# Fitting a minibinder to an Ophiocordyceps Ecp2-domain protein

This site poses a problem of mixed chemistry: greasy side chains need covering, while arginines, lysine and exposed backbone need polar partners. The target was an Ecp2 effector protein domain-containing protein from Ophiocordyceps, and the binder had 64 residues. All structures here, and all gains, losses and ties, were computed rather than measured.

Target: MRPFFVLICSLVLAEGRILRPKSYSRFFPTKQTRANITDTAQMEKRDYNTAHCSGPDPASIKVIREGINYLSSLGGPPFLPQGPGSCSRVSCSWNSAIWLCNDNPSTLLISNWPDVARSAQRIVDACSELKTDGGRVKGYSIEPGGWRVVIGHTVC

Starting binder: QQQQPRFPPGYRVYGIEQAEDDDGKPVIIYMAFPKTLPKEEYTEKNIAPFVYDPKTKRFVRVKQ

Predicted structure:
């Protein structure tokens, strides 16, 4: 079931398609669930390309895999808002979420969305409590260039 | 990949949000403000939303 907002919740693309944000215009700094991983912001550079299995409450592996597939299908590069420590919830379904966070003090361009999906997959591969769809997973992965992906449970 | 598309000049990305199209398929909306807009005016009515258009390979303003 798709939620409807009766007021200005519909956006129109140039070709006439309509978009319905899941949490439109409530993405002012304190309105959305944010993975606050400030204690991890001081990671050494040698921590790159390694998943770290701490963070928020664990998420469903099945749902996270669906989110990874979704991120892999996205076109264009991710443009992240100014950091440090600004996190965007780029997939959220059935209370399982993927955040994309900018650790740089400026805005950040990431090469492509499949890179984000690959980072999320690294967390699933290293941090799953059970390897089946019924398993749970949480963690984060810090990437060269000063960004990270976070996986965990949140209300959505 | 080819040349990286630029985010529209004059705008600063403030947030990224997942949305759905008419078919229920997810899409990313980039919530931006004009670079000239003071932070005190970062409100819902002043948001400039953008999406990536794969046909033109550009970020385009979304109509409200």
């Amino acid at each position: 079931m798709r939620p409807f907002f009766v007021l200005i919740c519909s956006l129109v693309l140039a070709e006439g398609r309509i978009l319905r944000p899941k949490s439109y215009s409530r993405f002012f700094p304190t309105k959305q669930t944010r993975a606050n991983i400030t204690d991890t912001a001081q990671m050494e550079k040698r921590d790159y390309n390694t998943a770290h299995c701490s963070g928020p409450d664990p998420a469903s592996i099945k749902v996270i895999r669906e989110g990874i597939n979704y991120l892999s299908s996205l076109g264009g590069p991710p443009f992240l808002p100014q950091g440090p420590g600004s996190c965007s919830r780029v997939s959220c379904s059935w209370n399982s979420a993927i955040w994309l966070c900018n650790d740089n003090p400026s805005t950040l361009l990431i090469s492509n969305w499949p890179d984000v999906a690959r980072s999320a997959q690294r967390i699933v591969d290293a941090c799953s409590e059970l390897k089946t769809d019924g398993g749970r997973v949480k963690g984060y992965s810090i990437e060269p260039g000063g960004w990270r992906v976070v996986i965990g449970h949140t209300v959505c | 990949q080819q040349q990286q598309p630029r985010f529209p000049p004059g705008y600063r990305v403030y947030g990224i949000e997942q949305a759905e199209d008419d078919d229920g398929k997810p899409v990313i909306i980039y919530m931006a403000f004009p670079k000239t807009l003071p932070k005190e005016e970062y409100t819902e009515k002043n948001i400039a939303p953008f999406v990536y258009d794969p046909k033109t390979k550009r970020f385009v303003r979304v109509k409200q």

Each mutant was made from the best design so far, the incumbent, and compared with it.

## Around the target's R17 and F79

D21F+Y30W left computed binding about level and was not kept. At binder position 21, phenylalanine traded a salt bridge with the target's R17 for packing against L13, R17, I18 and L19. In the binder's second strand, W30 still touched the target's F79, reached W113, and moved its hydrogen bond from the backbone of P77 to that of F79. Added burial may have offset lost polar contacts.

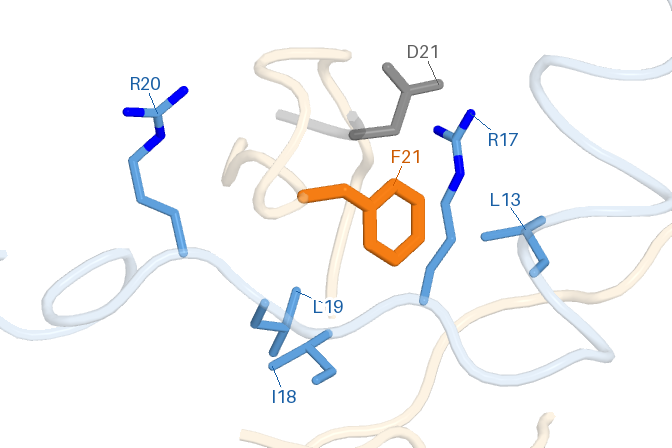
D21F beside the target's L13, R17, I18 and L19, with the old side chain gray, the new one orange and target residues blue. Throughout, dashed lines are the polar contacts of just the one model drawn; some don't hold up in repeat predictions, and the text doesn't count them.

R6Y also tied in the prediction. Both side chains at this binder loop position only grazed the target's F79, so there was probably little to gain or lose.

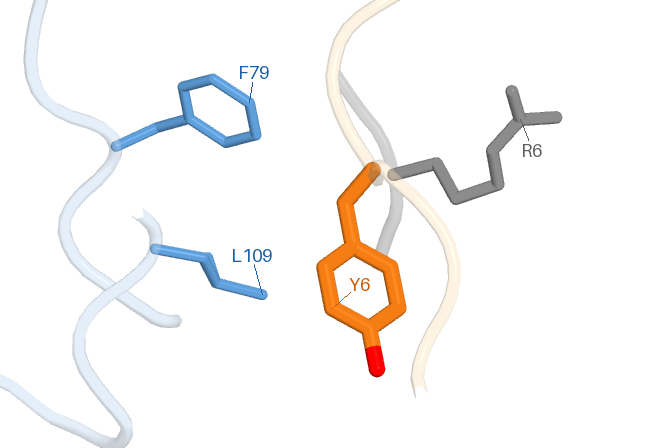
R6Y near the target's F79 and L109.

F7K came out far behind in the prediction. The binder's F7 had rested against the target's F79, and with lysine the complex could not be modelled confidently. Putting a charge in place of an aromatic ring plausibly spoiled a hydrophobic anchor.

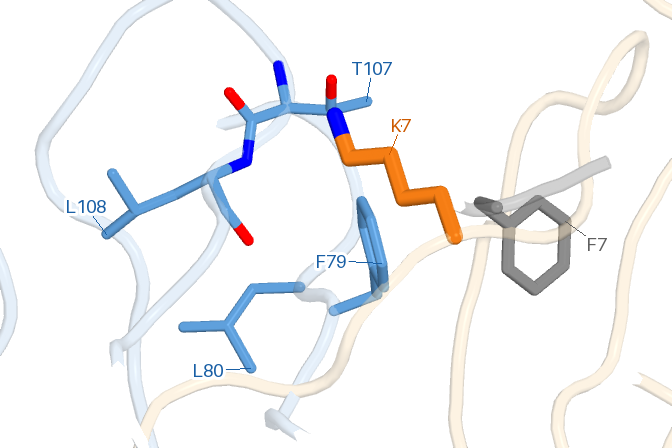
F7K, laid onto the earlier design's pose, near the target's F79, L80 and L108.

## The target's glycine-proline loop and nearby helix

P5V+Y52W was a far better predicted binder and became the incumbent. Binder loop position 5 exchanged contact with the target's P77 for L109. In the third strand, W52 kept tyrosine's contacts with the target's G75 and G76 and extended to P77. Glycines leave backbone exposed, which suits a broad, flat ring, although the gain cannot be assigned to either substitution alone.

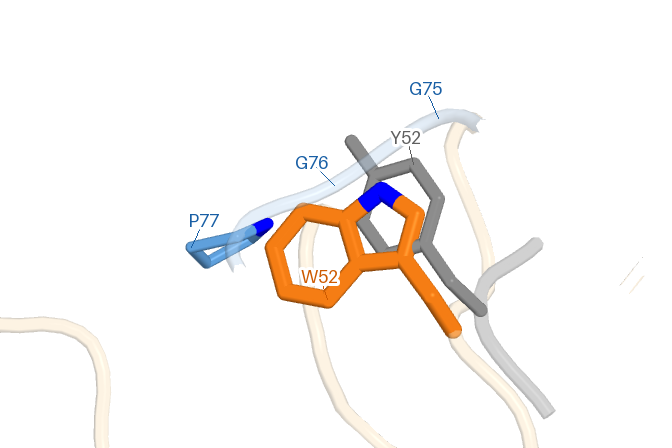
Y52W against the target's G75, G76 and P77.

I28Q made no appreciable difference to computed binding and was set aside. Glutamine in the binder's second strand preserved packing on the target's L74 and W113, and hydrogen-bonded to Y70 and the backbone of V90. Those bonds may only have repaid the cost of burying an amide.

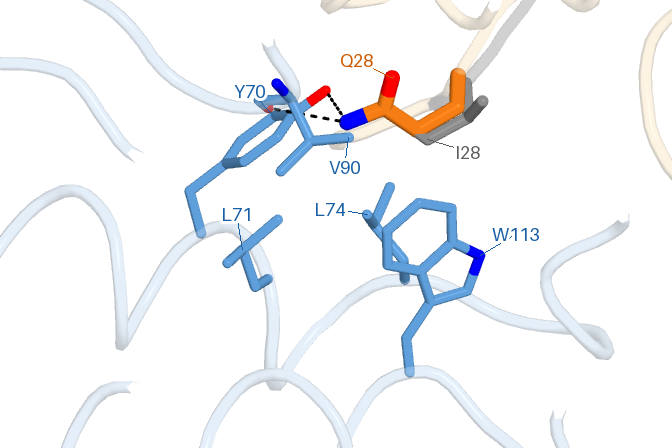
I28Q among the target's Y70, L74, V90 and W113.

With V5Q+E44D, computed binding went down. The binder's Q5 merely brushed the target's L109, where valine had packed, and the shorter D44 lost glutamate's contact with the target's F5. Both loop positions thus gave up a nonpolar neighbour, and either could have been responsible.

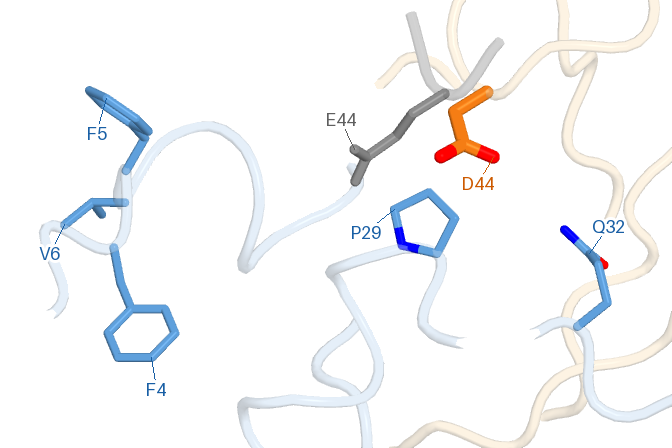
E44D near the target's F4, F5 and V6.

## Along the binder's first strand

A19H+K63R was much less likely to bind, by the model. The binder's A19 had made a backbone hydrogen bond to the target's Y70; histidine lost it and lay against P21. Near the binder's C-terminus, R63 kept the backbone pairing with the target's V12 but not lysine's packing there. Crowding at position 19 is one possible explanation, though the pair was not separated.

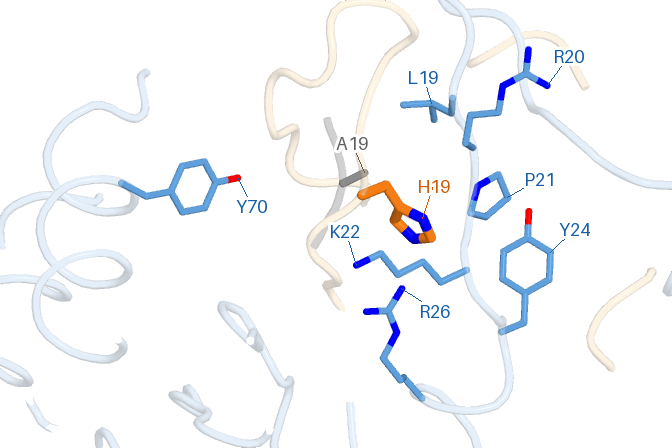
A19H near the target's L19, P21, K22 and Y70.

Q18R was a poorer predicted binder. The binder's Q18 had nestled among the target's K22, Y70, V90 and S91 and hydrogen-bonded to the backbone of C92. Arginine retained only Y70, perhaps because it was too long for the niche and brought positive charge near K22.

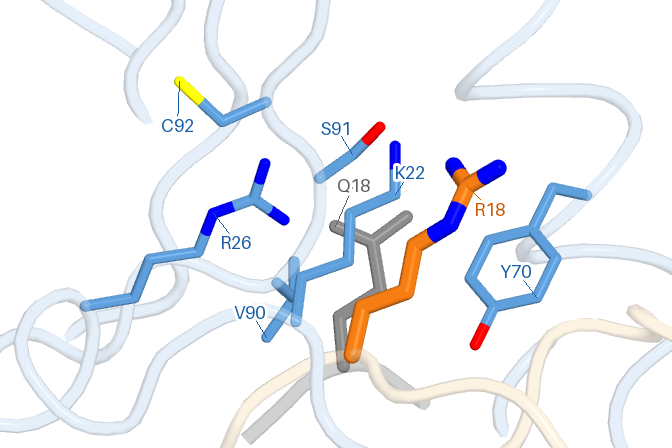
Q18R among the target's K22, Y70, V90, S91 and C92.

Y14I came out ahead in the prediction and was carried forward. The binder's tyrosine had only skimmed the target's P81, and isoleucine just skimmed P81 and F27, so the contacts do not explain the gain. Branched side chains favor strands, which might have helped the binder hold its shape.

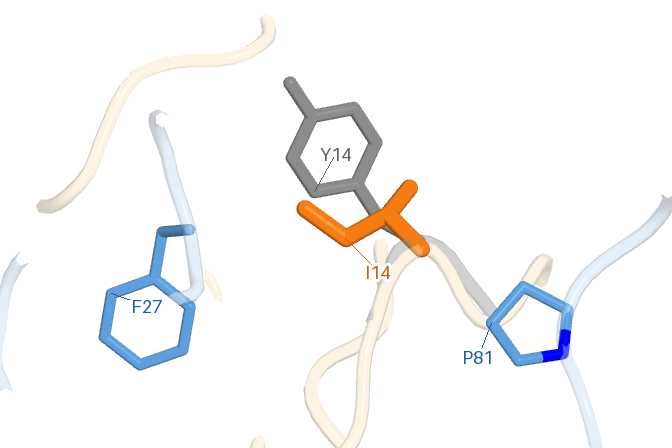
Y14I near the target's F27 and P81.

E17G+W52Y was expected to be a weaker binder. Binder position 17 had little contact with the target as either residue, while tyrosine at 52 gave up the target's P77. The pose also shifted. This fitted a role for tryptophan's larger ring, but glycine could equally have loosened the first strand.

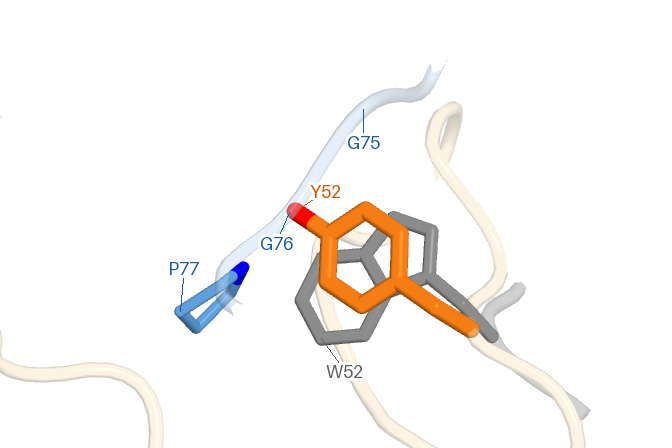
W52Y beside the target's G75, G76 and P77.

Computed binding also fell with E17D+A19V. The binder's D17 packed against the target's R26, which glutamate had hardly reached. V19 touched the target's L19 and P21 but, like histidine earlier, lost the backbone bond to Y70. That recurrence suggested a need for a small residue, although neither mutant changed position 19 alone.

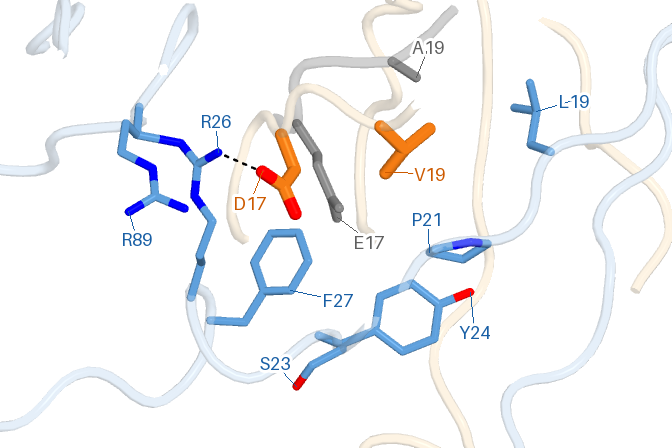
E17D+A19V near the target's L19, P21 and R26.

## The binder's loops and strand edge

Y42F was neither a better nor a poorer predicted binder. With or without its hydroxyl, this binder loop residue made only glancing contact with the target's F28, so the hydroxyl seemed dispensable.

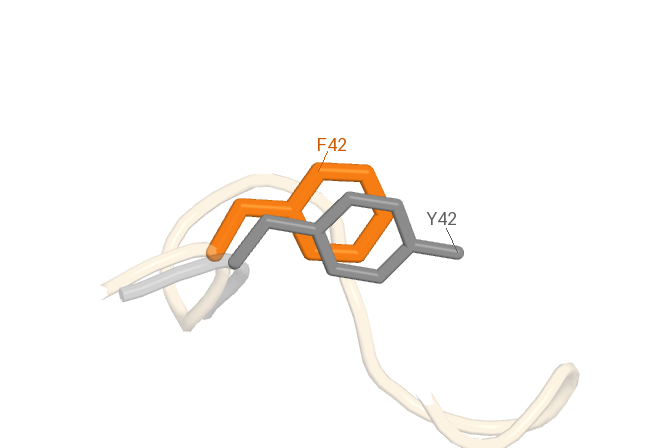
Y42F, with no target residue close enough to be drawn.

D22N came out behind in the prediction. Asparagine in this binder loop kept the backbone pairing with the target's I18 and even added packing there, so lost contacts did not account for the drop. Removing a negative charge near the target's R17 may have weakened electrostatic attraction.

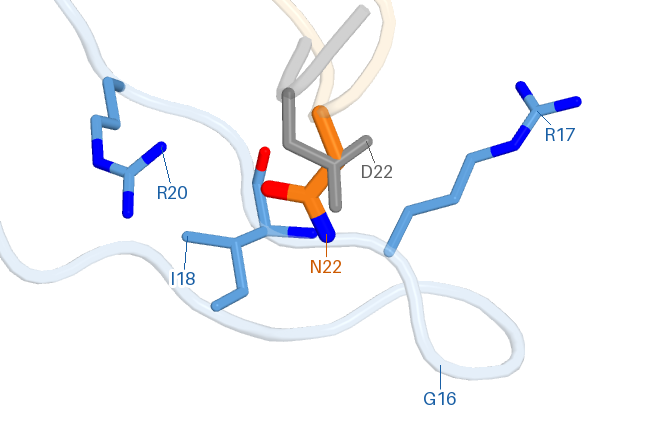
D22N near the target's R17, I18 and R20.

With I16L, computed binding went up, and this mutant became the incumbent. Leucine in the binder's first strand kept the contacts with the target's S88, V90 and W113, added P81, and made a backbone hydrogen bond to S88. As the two residues are isomers, shape was the likely reason: branching farther from the backbone seemed to fit this pocket better.

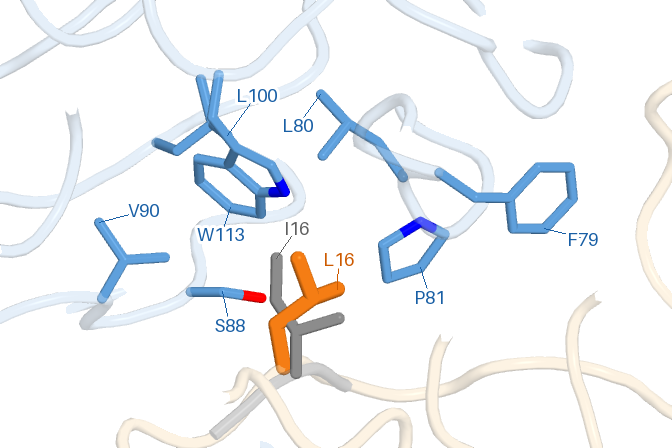
I16L among the target's P81, S88, V90 and W113.

E17Q left the prediction essentially unchanged and was not adopted. The binder's glutamate had barely reached the target, whereas glutamine packed on P21 and hydrogen-bonded to the backbone of S23. The charge appeared unnecessary here, and the new contacts brought no net benefit.

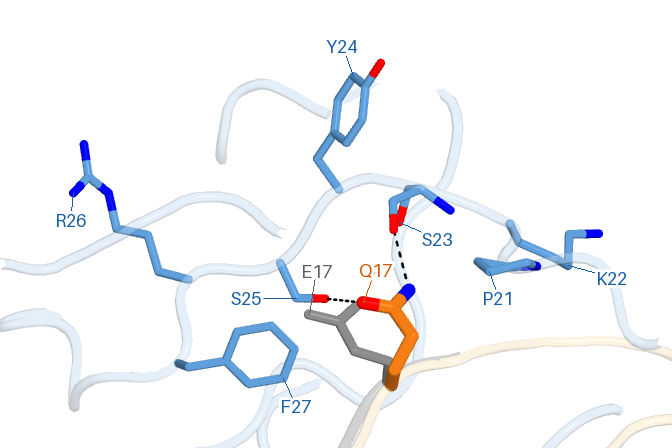
E17Q near the target's P21, S23 and R26.

I47A+K63P was about as likely to bind as the incumbent, by the model. Alanine at binder loop position 47 lost contact with the target's F27. P63 packed on the target's V12, but the backbone pairing disappeared, consistent with proline's lack of an amide hydrogen. These contacts seemed expendable, unless the substitutions compensated for each other.

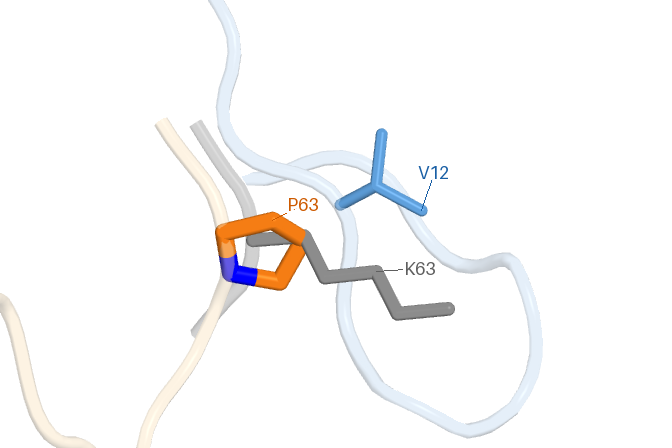
K63P beside the target's V12.

## What this target wants

The best design carried P5V+Y14I+I16L+Y52W. It came out far ahead of the start in the prediction, with a confidently modelled interface.

Final binder: QQQQVRFPPGYRVIGLEQAEDDDGKPVIIYMAFPKTLPKEEYTEKNIAPFVWDPKTKRFVRVKQ

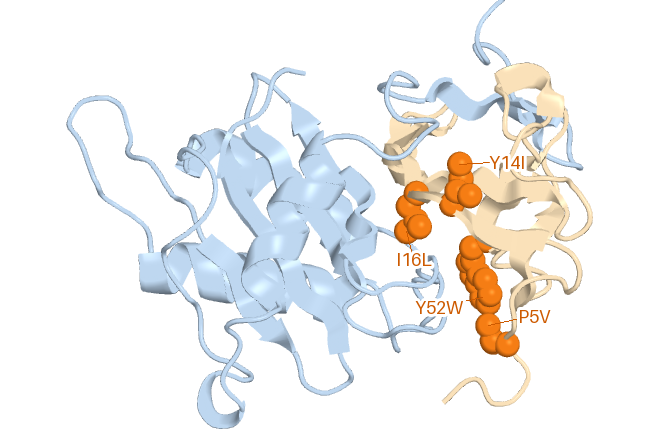
The final complex, with the target pale blue, the binder pale orange and side chains that differ from the start as orange spheres.

The predictions favor well-fitted hydrophobic side chains on the binder: an aromatic ring at 7 against the target's F79, and leucine at 16 among the target's P81, V90 and W113. They also favor valine at 5, beside the target's L109, together with tryptophan at 52 over its G75, G76 and P77. Isoleucine is preferred to tyrosine at 14, for reasons the contacts leave open.

Along the edge where the two backbones pair, the model favors glutamine at binder position 18, probably a small residue at 19, and aspartate at 22, which formed a salt bridge with the target's R17 in the final complex. It argues against lysine at 7, arginine at 18 and asparagine at 22, and less certainly against bulk at 19 or glycine and aspartate at 17. Binder positions 6, 28 and 42 tolerated the substitutions tried, and extra hydrogen bonds alone did not guarantee better predicted binding.